Interviewer: How does a nanobody grip a surface where charged and polar side chains lie among patches of hydrophobic ones? That is the problem posed by this site on the arsenical resistance operon repressor from Pseudomonadota.

The target sequence is: MYSEGTMLDTLTFLKCLAEPTRLNAMLLLQQEGELCVCELTEALGESQPKVSRHLAQLRQCGLLLDSREGQWVYYRLHPELPAWAQGLLREAGLGGNAALAAAKAALGAMANRPGKRCC

The starting nanobody is: QVQLVESGGGLVQAGGTLKLSCAASGSISNIGYMAWYRQAPGKQRELVASIGIYGLAYYADSVKGRFTISKDNAENTLYLRMNSLKPEDTAVYYCKADELVDDRYYEYWGQGTQVTVSS

Predicted structure:
């Protein structure tokens, strides 16, 4: 649900995605639904501090939510992202992205997947 | 160092209203994302409402239409107006804030304020 005083516009959305780690994190979350920070770190091939910082930036943009389960933190796309934003993200995922393909392969090779959701 | 102090909790009858405040203080550079969480006895801490730097708000389904989140950027204060309170809303309510400084990300949590809704 959006605040009445501010709306997500196209330029803001694109600016928030204009970084490889943030773009691929969003694309992975769109395809996987929900991932924890260690899954994102392994998939994206970046350090955990860098991944966590980019996730925080996406959260500040209003694009991600976190949920807590015991000591684990999981991330998902904001459930009320407008249809145009979801469409733009979906189309961006179709454009051929070797890093995204590598990230999906790394995610699939992780121990405890597909059973456990977090490390 | 950032400190978050919640206030406004208390005992209220079902159907009542409370307004929670969370004041951020200390060496605040740029706090963009703030949220309210709650934890009932024996339950996981859950996200109740959040607001990002562009004002995009999120509400958990259980509180939509009853709770309103807002942020005063000049005072670095987060609010949660809770209307039509139910016994199921009884919990300790926590304020959370994210801070991005240089290449680092920090999470800050308040100590919590008790909300008790009697039938």

Designer: Any polar group it buries needs a partner to replace the lost water. Every structure and effect on binding here comes from computation, not experiment. Numbering runs sequentially along each chain, without an antibody scheme. The starting nanobody has no reliable predicted position on the target.

Interviewer: What does methionine in place of Leu56, in the binder's CDR2, do?

Designer: The design is predicted to bind better and becomes the running best. A defined complex emerges, with Met56 against the target's Thr6 and Leu8. Its flexible, unbranched chain may fit this patch more easily than leucine.

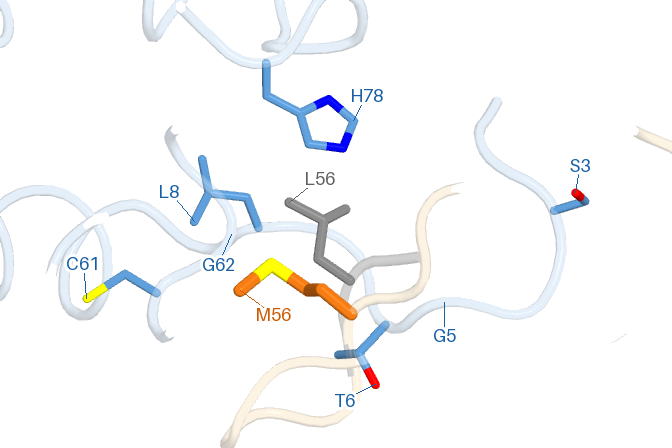
Methionine in place of binder Leu56 near target Thr6 and Leu8, with the old side chain gray, the new one orange and target residues blue. These views use one predicted model apiece and draw its polar contacts as dashes; some don't hold up in repeat predictions, and the text doesn't count them.

Interviewer: And arginine in place of Ile53, in the same loop?

Designer: The calculation is indifferent, so isoleucine stays. Both residues lie against the target's Gln60 and share a backbone-to-backbone hydrogen bond with it. Arginine adds another hydrogen bond there, and binder Lys96 and Asp103 gain polar contacts with target Asp66 and Arg53, respectively. These additions bring no evident benefit.

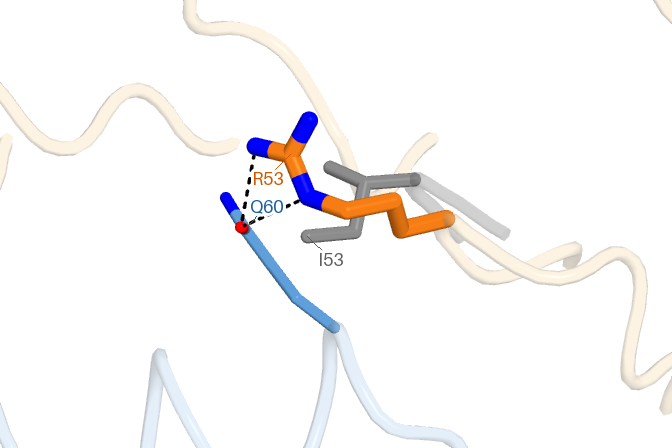
Arginine in place of binder Ile53, beside target Gln60.

Interviewer: What about glutamate in place of Tyr33, in CDR1?

Designer: It is predicted to bind far worse. Tyrosine rests against the target's Arg59 and Gln60, with a backbone hydrogen bond to the latter. With glutamate, the complex becomes uncertain. A possible charge pair with Arg59 apparently cannot replace the ring.

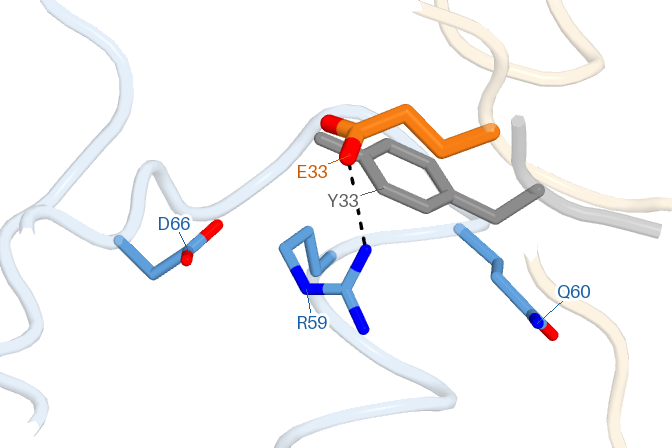
Glutamate in place of binder Tyr33, near target Arg59, Gln60 and Asp66.

Interviewer: In CDR3, how does phenylalanine in place of Tyr105 fare?

Designer: The calculation strongly disfavors it. Tyr105 contacts the target's Ser52, Arg53 and Ala56 and hydrogen-bonds to Arg59. Phenylalanine lacks only the hydroxyl, yet the nanobody can no longer be placed reliably, suggesting that this group matters.

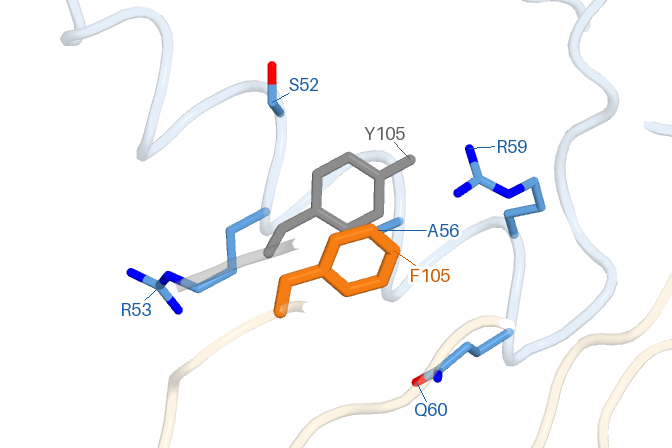
Phenylalanine in place of binder Tyr105, near target Ser52, Arg53, Ala56 and Arg59.

Interviewer: Suppose the binder has leucine in place of Tyr33?

Designer: That design is predicted to bind much worse. Tyrosine's contacts with target Arg59 and Gln60 give way to an unsettled complex. Hydrophobicity alone seems insufficient, perhaps because a flat ring covers those long side chains better.

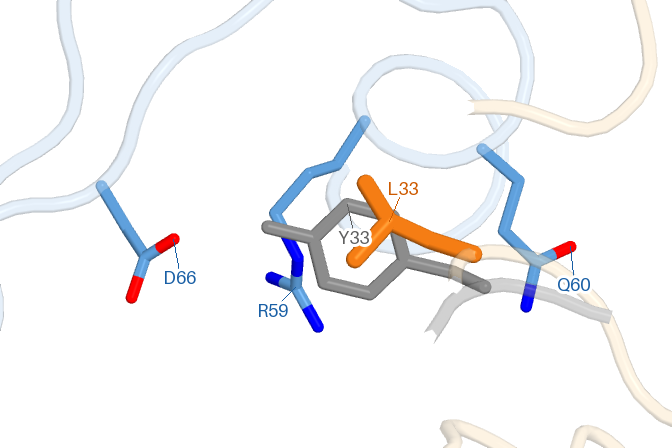
Leucine in place of binder Tyr33, near target Arg59 and Gln60.

Interviewer: And arginine in place of the binder's Tyr105?

Designer: It is heavily disfavored by the calculation, and no dependable arrangement remains. Arginine can donate hydrogen bonds, but it would put positive charge where tyrosine meets the target's Arg53 and Arg59, which plausibly repel it.

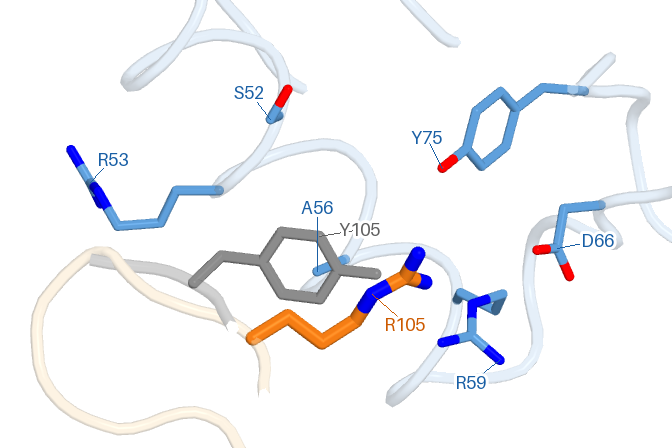
Arginine in place of binder Tyr105, near target Arg53, Ala56 and Arg59.

Interviewer: What happens with tyrosine in place of Gly52, in CDR2?

Designer: The nanobody is predicted to bind far worse. Glycine only grazes the target's Gln60, and with tyrosine the docking becomes uncertain. There may be no room for a ring here.

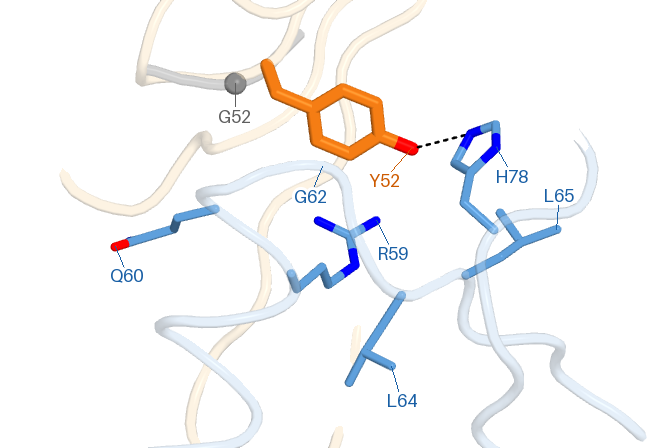
Tyrosine in place of binder Gly52, near target Arg59, Gln60 and Gly62.

Interviewer: How about threonine in place of Ala57, also in CDR2?

Designer: The calculation favors it, and Thr57 joins Met56 in the running best. Alanine brushes the target's Glu4, whereas threonine has a backbone hydrogen bond to His78. The branched side chain may help set the local chain for that contact.

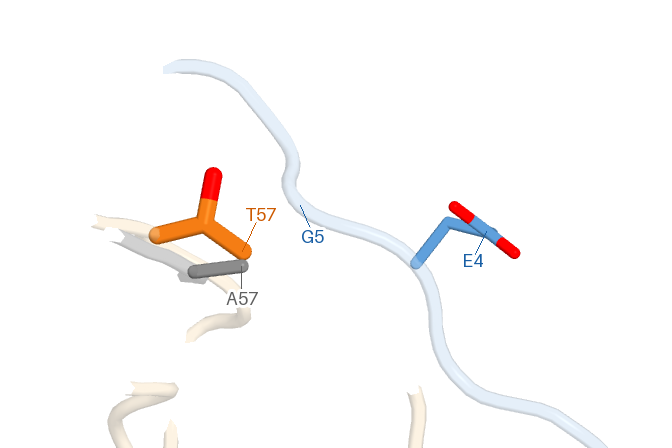
Threonine in place of binder Ala57, near target Glu4 and Gly5.

Interviewer: What if the binder takes leucine in place of Tyr33, arginine in place of Ile53 and asparagine in place of Gly55?

Designer: Together they are predicted to bind far worse, with no settled complex. Previously, Tyr33 meets target Arg59 and Gln60, Ile53 holds Gln60, and Gly55 skims Gly5 and Thr6. Leu33 is the likely cause, given its effect alone, so this says little about the other changes.

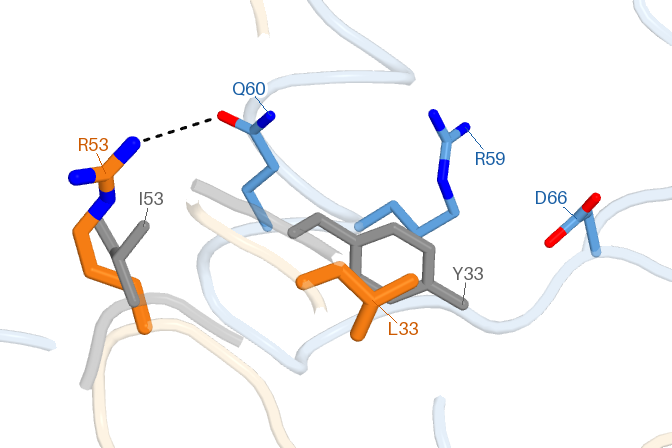
Leucine in place of binder Tyr33 and arginine in place of Ile53, near target Arg59 and Gln60.

Interviewer: And alanine in place of Gly52, with glutamate in place of Asp98 and isoleucine in place of Leu100 in CDR3?

Designer: The calculation strongly disfavors the combination. Ala52 lies more closely against target Gln60, but binder residues 53 and 100 lose their packing there. Glu98 keeps aspartate's salt bridge to target Arg59 while approaching the like-charged Asp66. Binder Gln44 also gains contact with target Gly70. Repulsion and lost packing could both contribute, but this design cannot separate the changes.

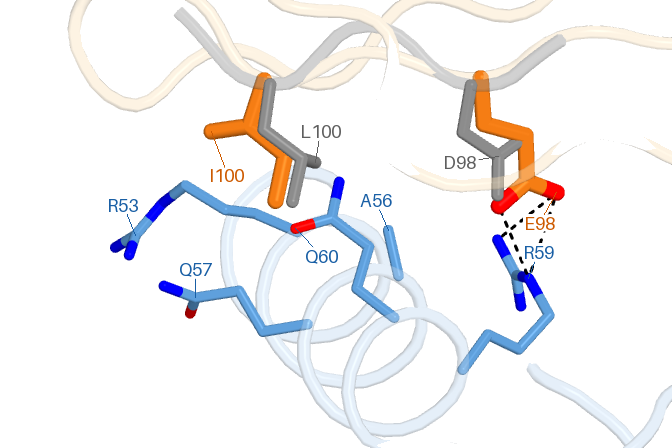
Isoleucine in place of binder Leu100 and glutamate in place of Asp98, near target Ala56, Gln57, Arg59 and Gln60.

Interviewer: What does isoleucine in place of Leu100 do alone?

Designer: It is predicted to bind worse. Both isomers contact the target's Arg53, Ala56, Gln57 and Gln60, although binder Tyr105 loses touch with target Ser52. Branching nearer the backbone may fit this helix less well, but the contacts offer little explanation.

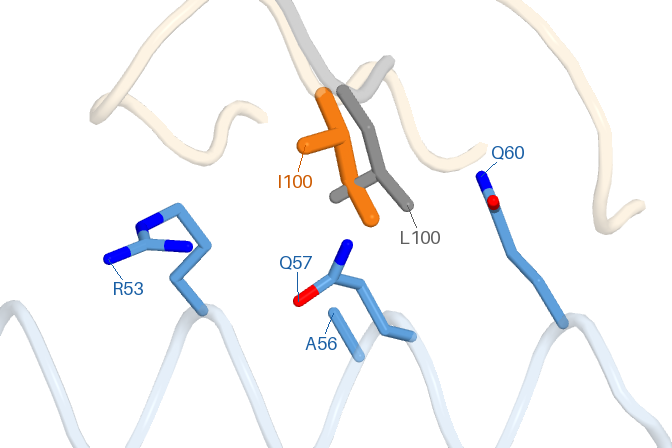
Isoleucine in place of binder Leu100, near target Arg53, Ala56, Gln57 and Gln60.

Interviewer: What about leucine in place of Tyr33, now that the binder carries Thr57?

Designer: Again it is predicted to bind much worse, without a trustworthy placement. Thr57 evidently does not compensate for removing the ring from target Arg59 and Gln60.

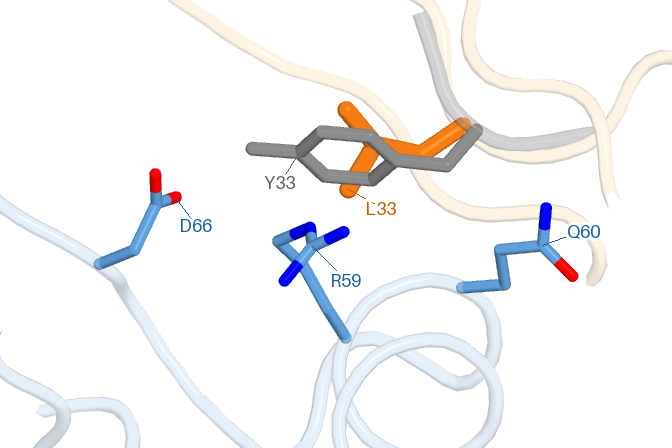
Leucine in place of binder Tyr33, beside target Arg59, Gln60 and Asp66.

Interviewer: And glutamate in place of the binder's Asp98, by itself?

Designer: The calculation disfavors it sharply. Aspartate forms a salt bridge with target Arg59, while glutamate leaves the complex unresolved. The charge is identical, so reach probably matters. This change could account for much of the loss in the earlier combination.

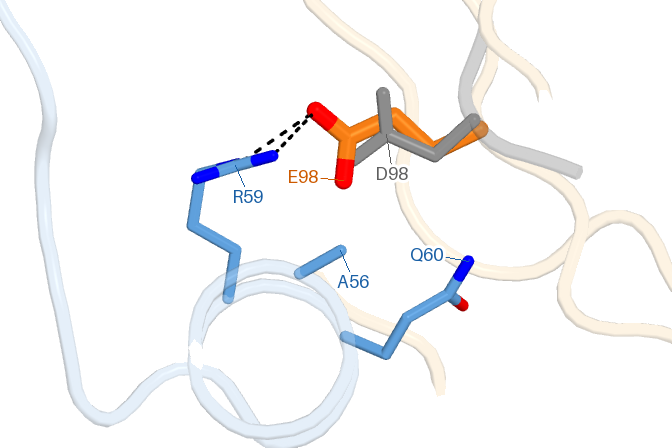
Glutamate in place of binder Asp98, near target Ala56, Arg59 and Gln60.

Interviewer: Within CDR2, what about alanine in place of Gly52, arginine in place of Ile53 and asparagine in place of Gly55?

Designer: This design is predicted to bind better, and all three changes enter the running best. Ala52 adds light contacts with target Arg59 and Gly62, Arg53 keeps the backbone bond and packing with Gln60, and Asn55 extends glycine's faint contacts to Met7.

Binder Tyr54 and Met56 now lie against target Leu8, and Met56 also reaches Glu80. Meanwhile, binder Thr57 and Tyr58 let go of target His78, and Tyr105 leaves Ser52. The loop may settle better over the hydrophobic patch, though no single change can take the credit.

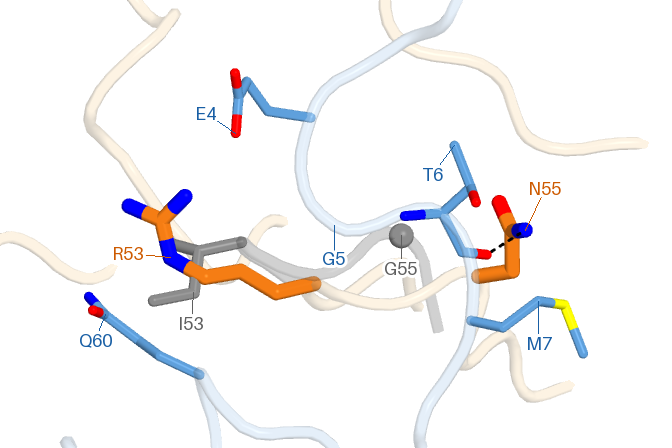
Arginine in place of binder Ile53 and asparagine in place of Gly55, near target Gly5, Thr6, Met7 and Gln60.

Interviewer: Suppose the binder has glutamine in place of Tyr33, glycine in place of Asn55 and aspartate in place of Leu100?

Designer: That is predicted to bind far worse, with no clear docking. It removes the ring from target Arg59 and Gln60, trims the side chain near Met7, and puts charge where leucine covers Ala56, Gln57 and Gln60. Losing the ring or burying the charge might each suffice.

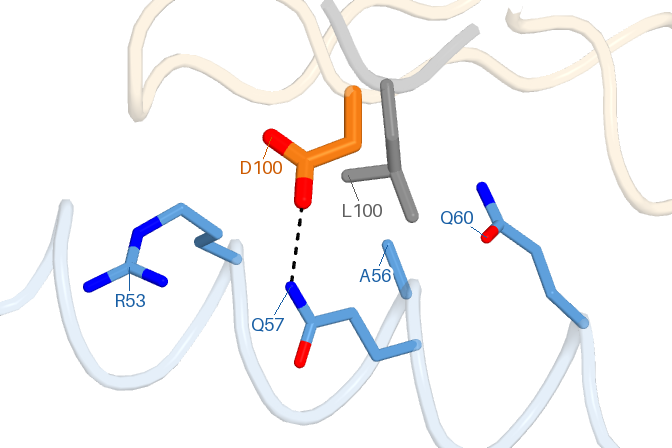
Aspartate in place of binder Leu100, near target Ala56, Gln57 and Gln60.

Interviewer: What of isoleucine in place of Lys96, at the base of CDR3?

Designer: It is predicted to bind about as well, so lysine stays. Lysine forms a salt bridge with target Asp66 but sits near the positive Arg59 and Arg68. Isoleucine makes no lasting target contact, while binder Leu47 gains one with target Leu65. Losing attraction and repulsion together may roughly cancel.

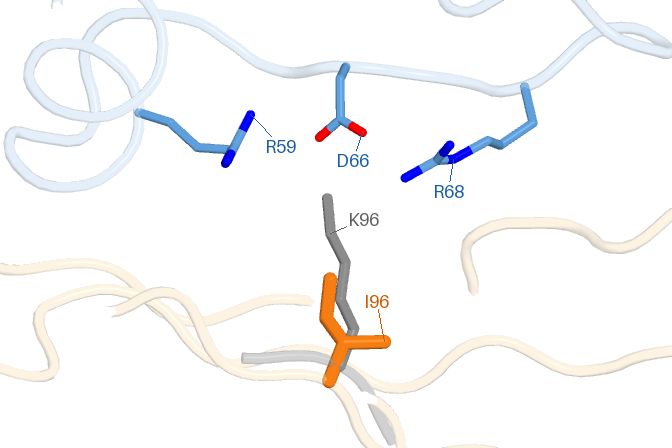
Isoleucine in place of binder Lys96, near target Arg59, Asp66 and Arg68.

Interviewer: And proline in place of the binder's Arg53, aspartate in place of Asn55 and leucine in place of Tyr105?

Designer: The calculation strongly disfavors them, and the complex loses definition. Proline constrains the backbone that bonds to target Gln60 and has no amide hydrogen to donate. Aspartate adds charge near Thr6 and Met7, and leucine cannot reproduce tyrosine's hydrogen bond to Arg59. Their separate effects are unknown.

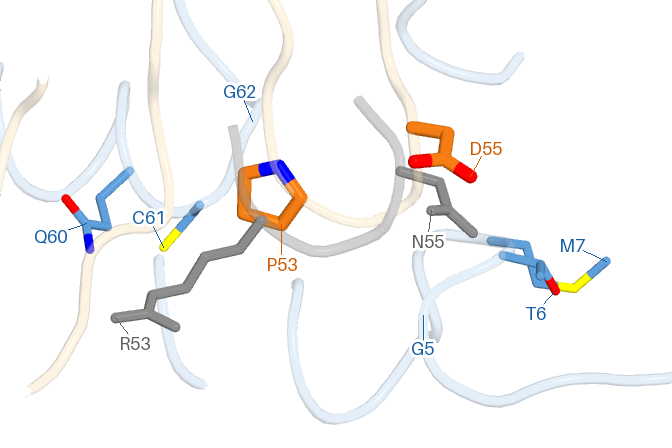
Proline in place of binder Arg53 and aspartate in place of Asn55, near target Thr6, Met7 and Gln60.

Interviewer: How does aspartate in place of the binder's Tyr33 fare?

Designer: It is predicted to bind much worse, again without a reliable arrangement. Like glutamate and leucine, it probably cannot supply tyrosine's broad contact with target Arg59 and Gln60.

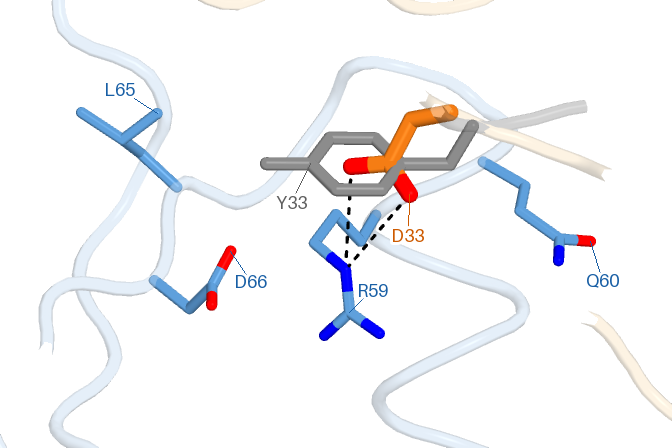
Aspartate in place of binder Tyr33, near target Arg59, Gln60 and Asp66.

Interviewer: Which design is best overall?

Designer: The one carrying Ala52, Arg53, Asn55, Met56 and Thr57, all in CDR2. It is predicted to bind far better than the start, with moderate confidence in the modelled interface.

Its sequence is: QVQLVESGGGLVQAGGTLKLSCAASGSISNIGYMAWYRQAPGKQRELVASIARYNMTYYADSVKGRFTISKDNAENTLYLRMNSLKPEDTAVYYCKADELVDDRYYEYWGQGTQVTVSS

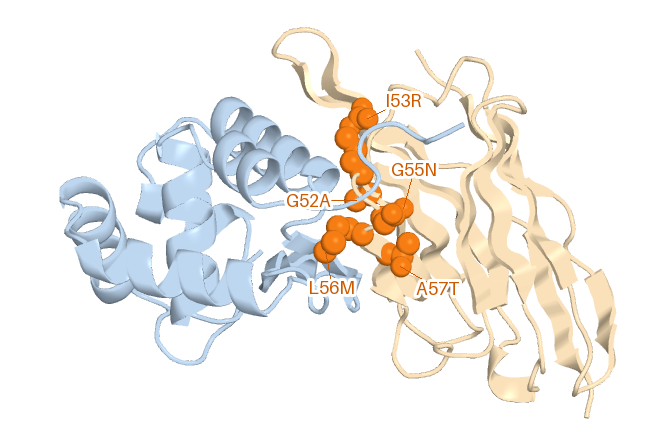
The whole final complex, with the target pale blue, the binder pale orange and side chains that differ from the start as orange spheres.

Interviewer: So what does this target want from a binder?

Designer: The predictions favor a close fit around the target's Arg59 and Gln60. On the binder, that means Tyr33's ring against both, Tyr105's hydroxyl and Asp98's short acidic side chain toward Arg59, and Leu100 along the helix. Position 53 accepts isoleucine or arginine, with its backbone bonded to Gln60.

Nearby, the favored design covers target Leu8 with Tyr54 and a flexible Met56, while Tyr58 meets target Leu65, Pro79 and Arg76. Binder Glu107 pairs with target Arg68, though neither it nor Tyr54 and Tyr58 is probed by a change. Binder Lys96 appears dispensable despite its salt bridge.

The predictions argue against bulk at binder position 52, replacing Tyr33 or Tyr105, lengthening Asp98 or shifting the branch of Leu100. Around the target's Arg59 and Gln60, even a conservative change can be costly.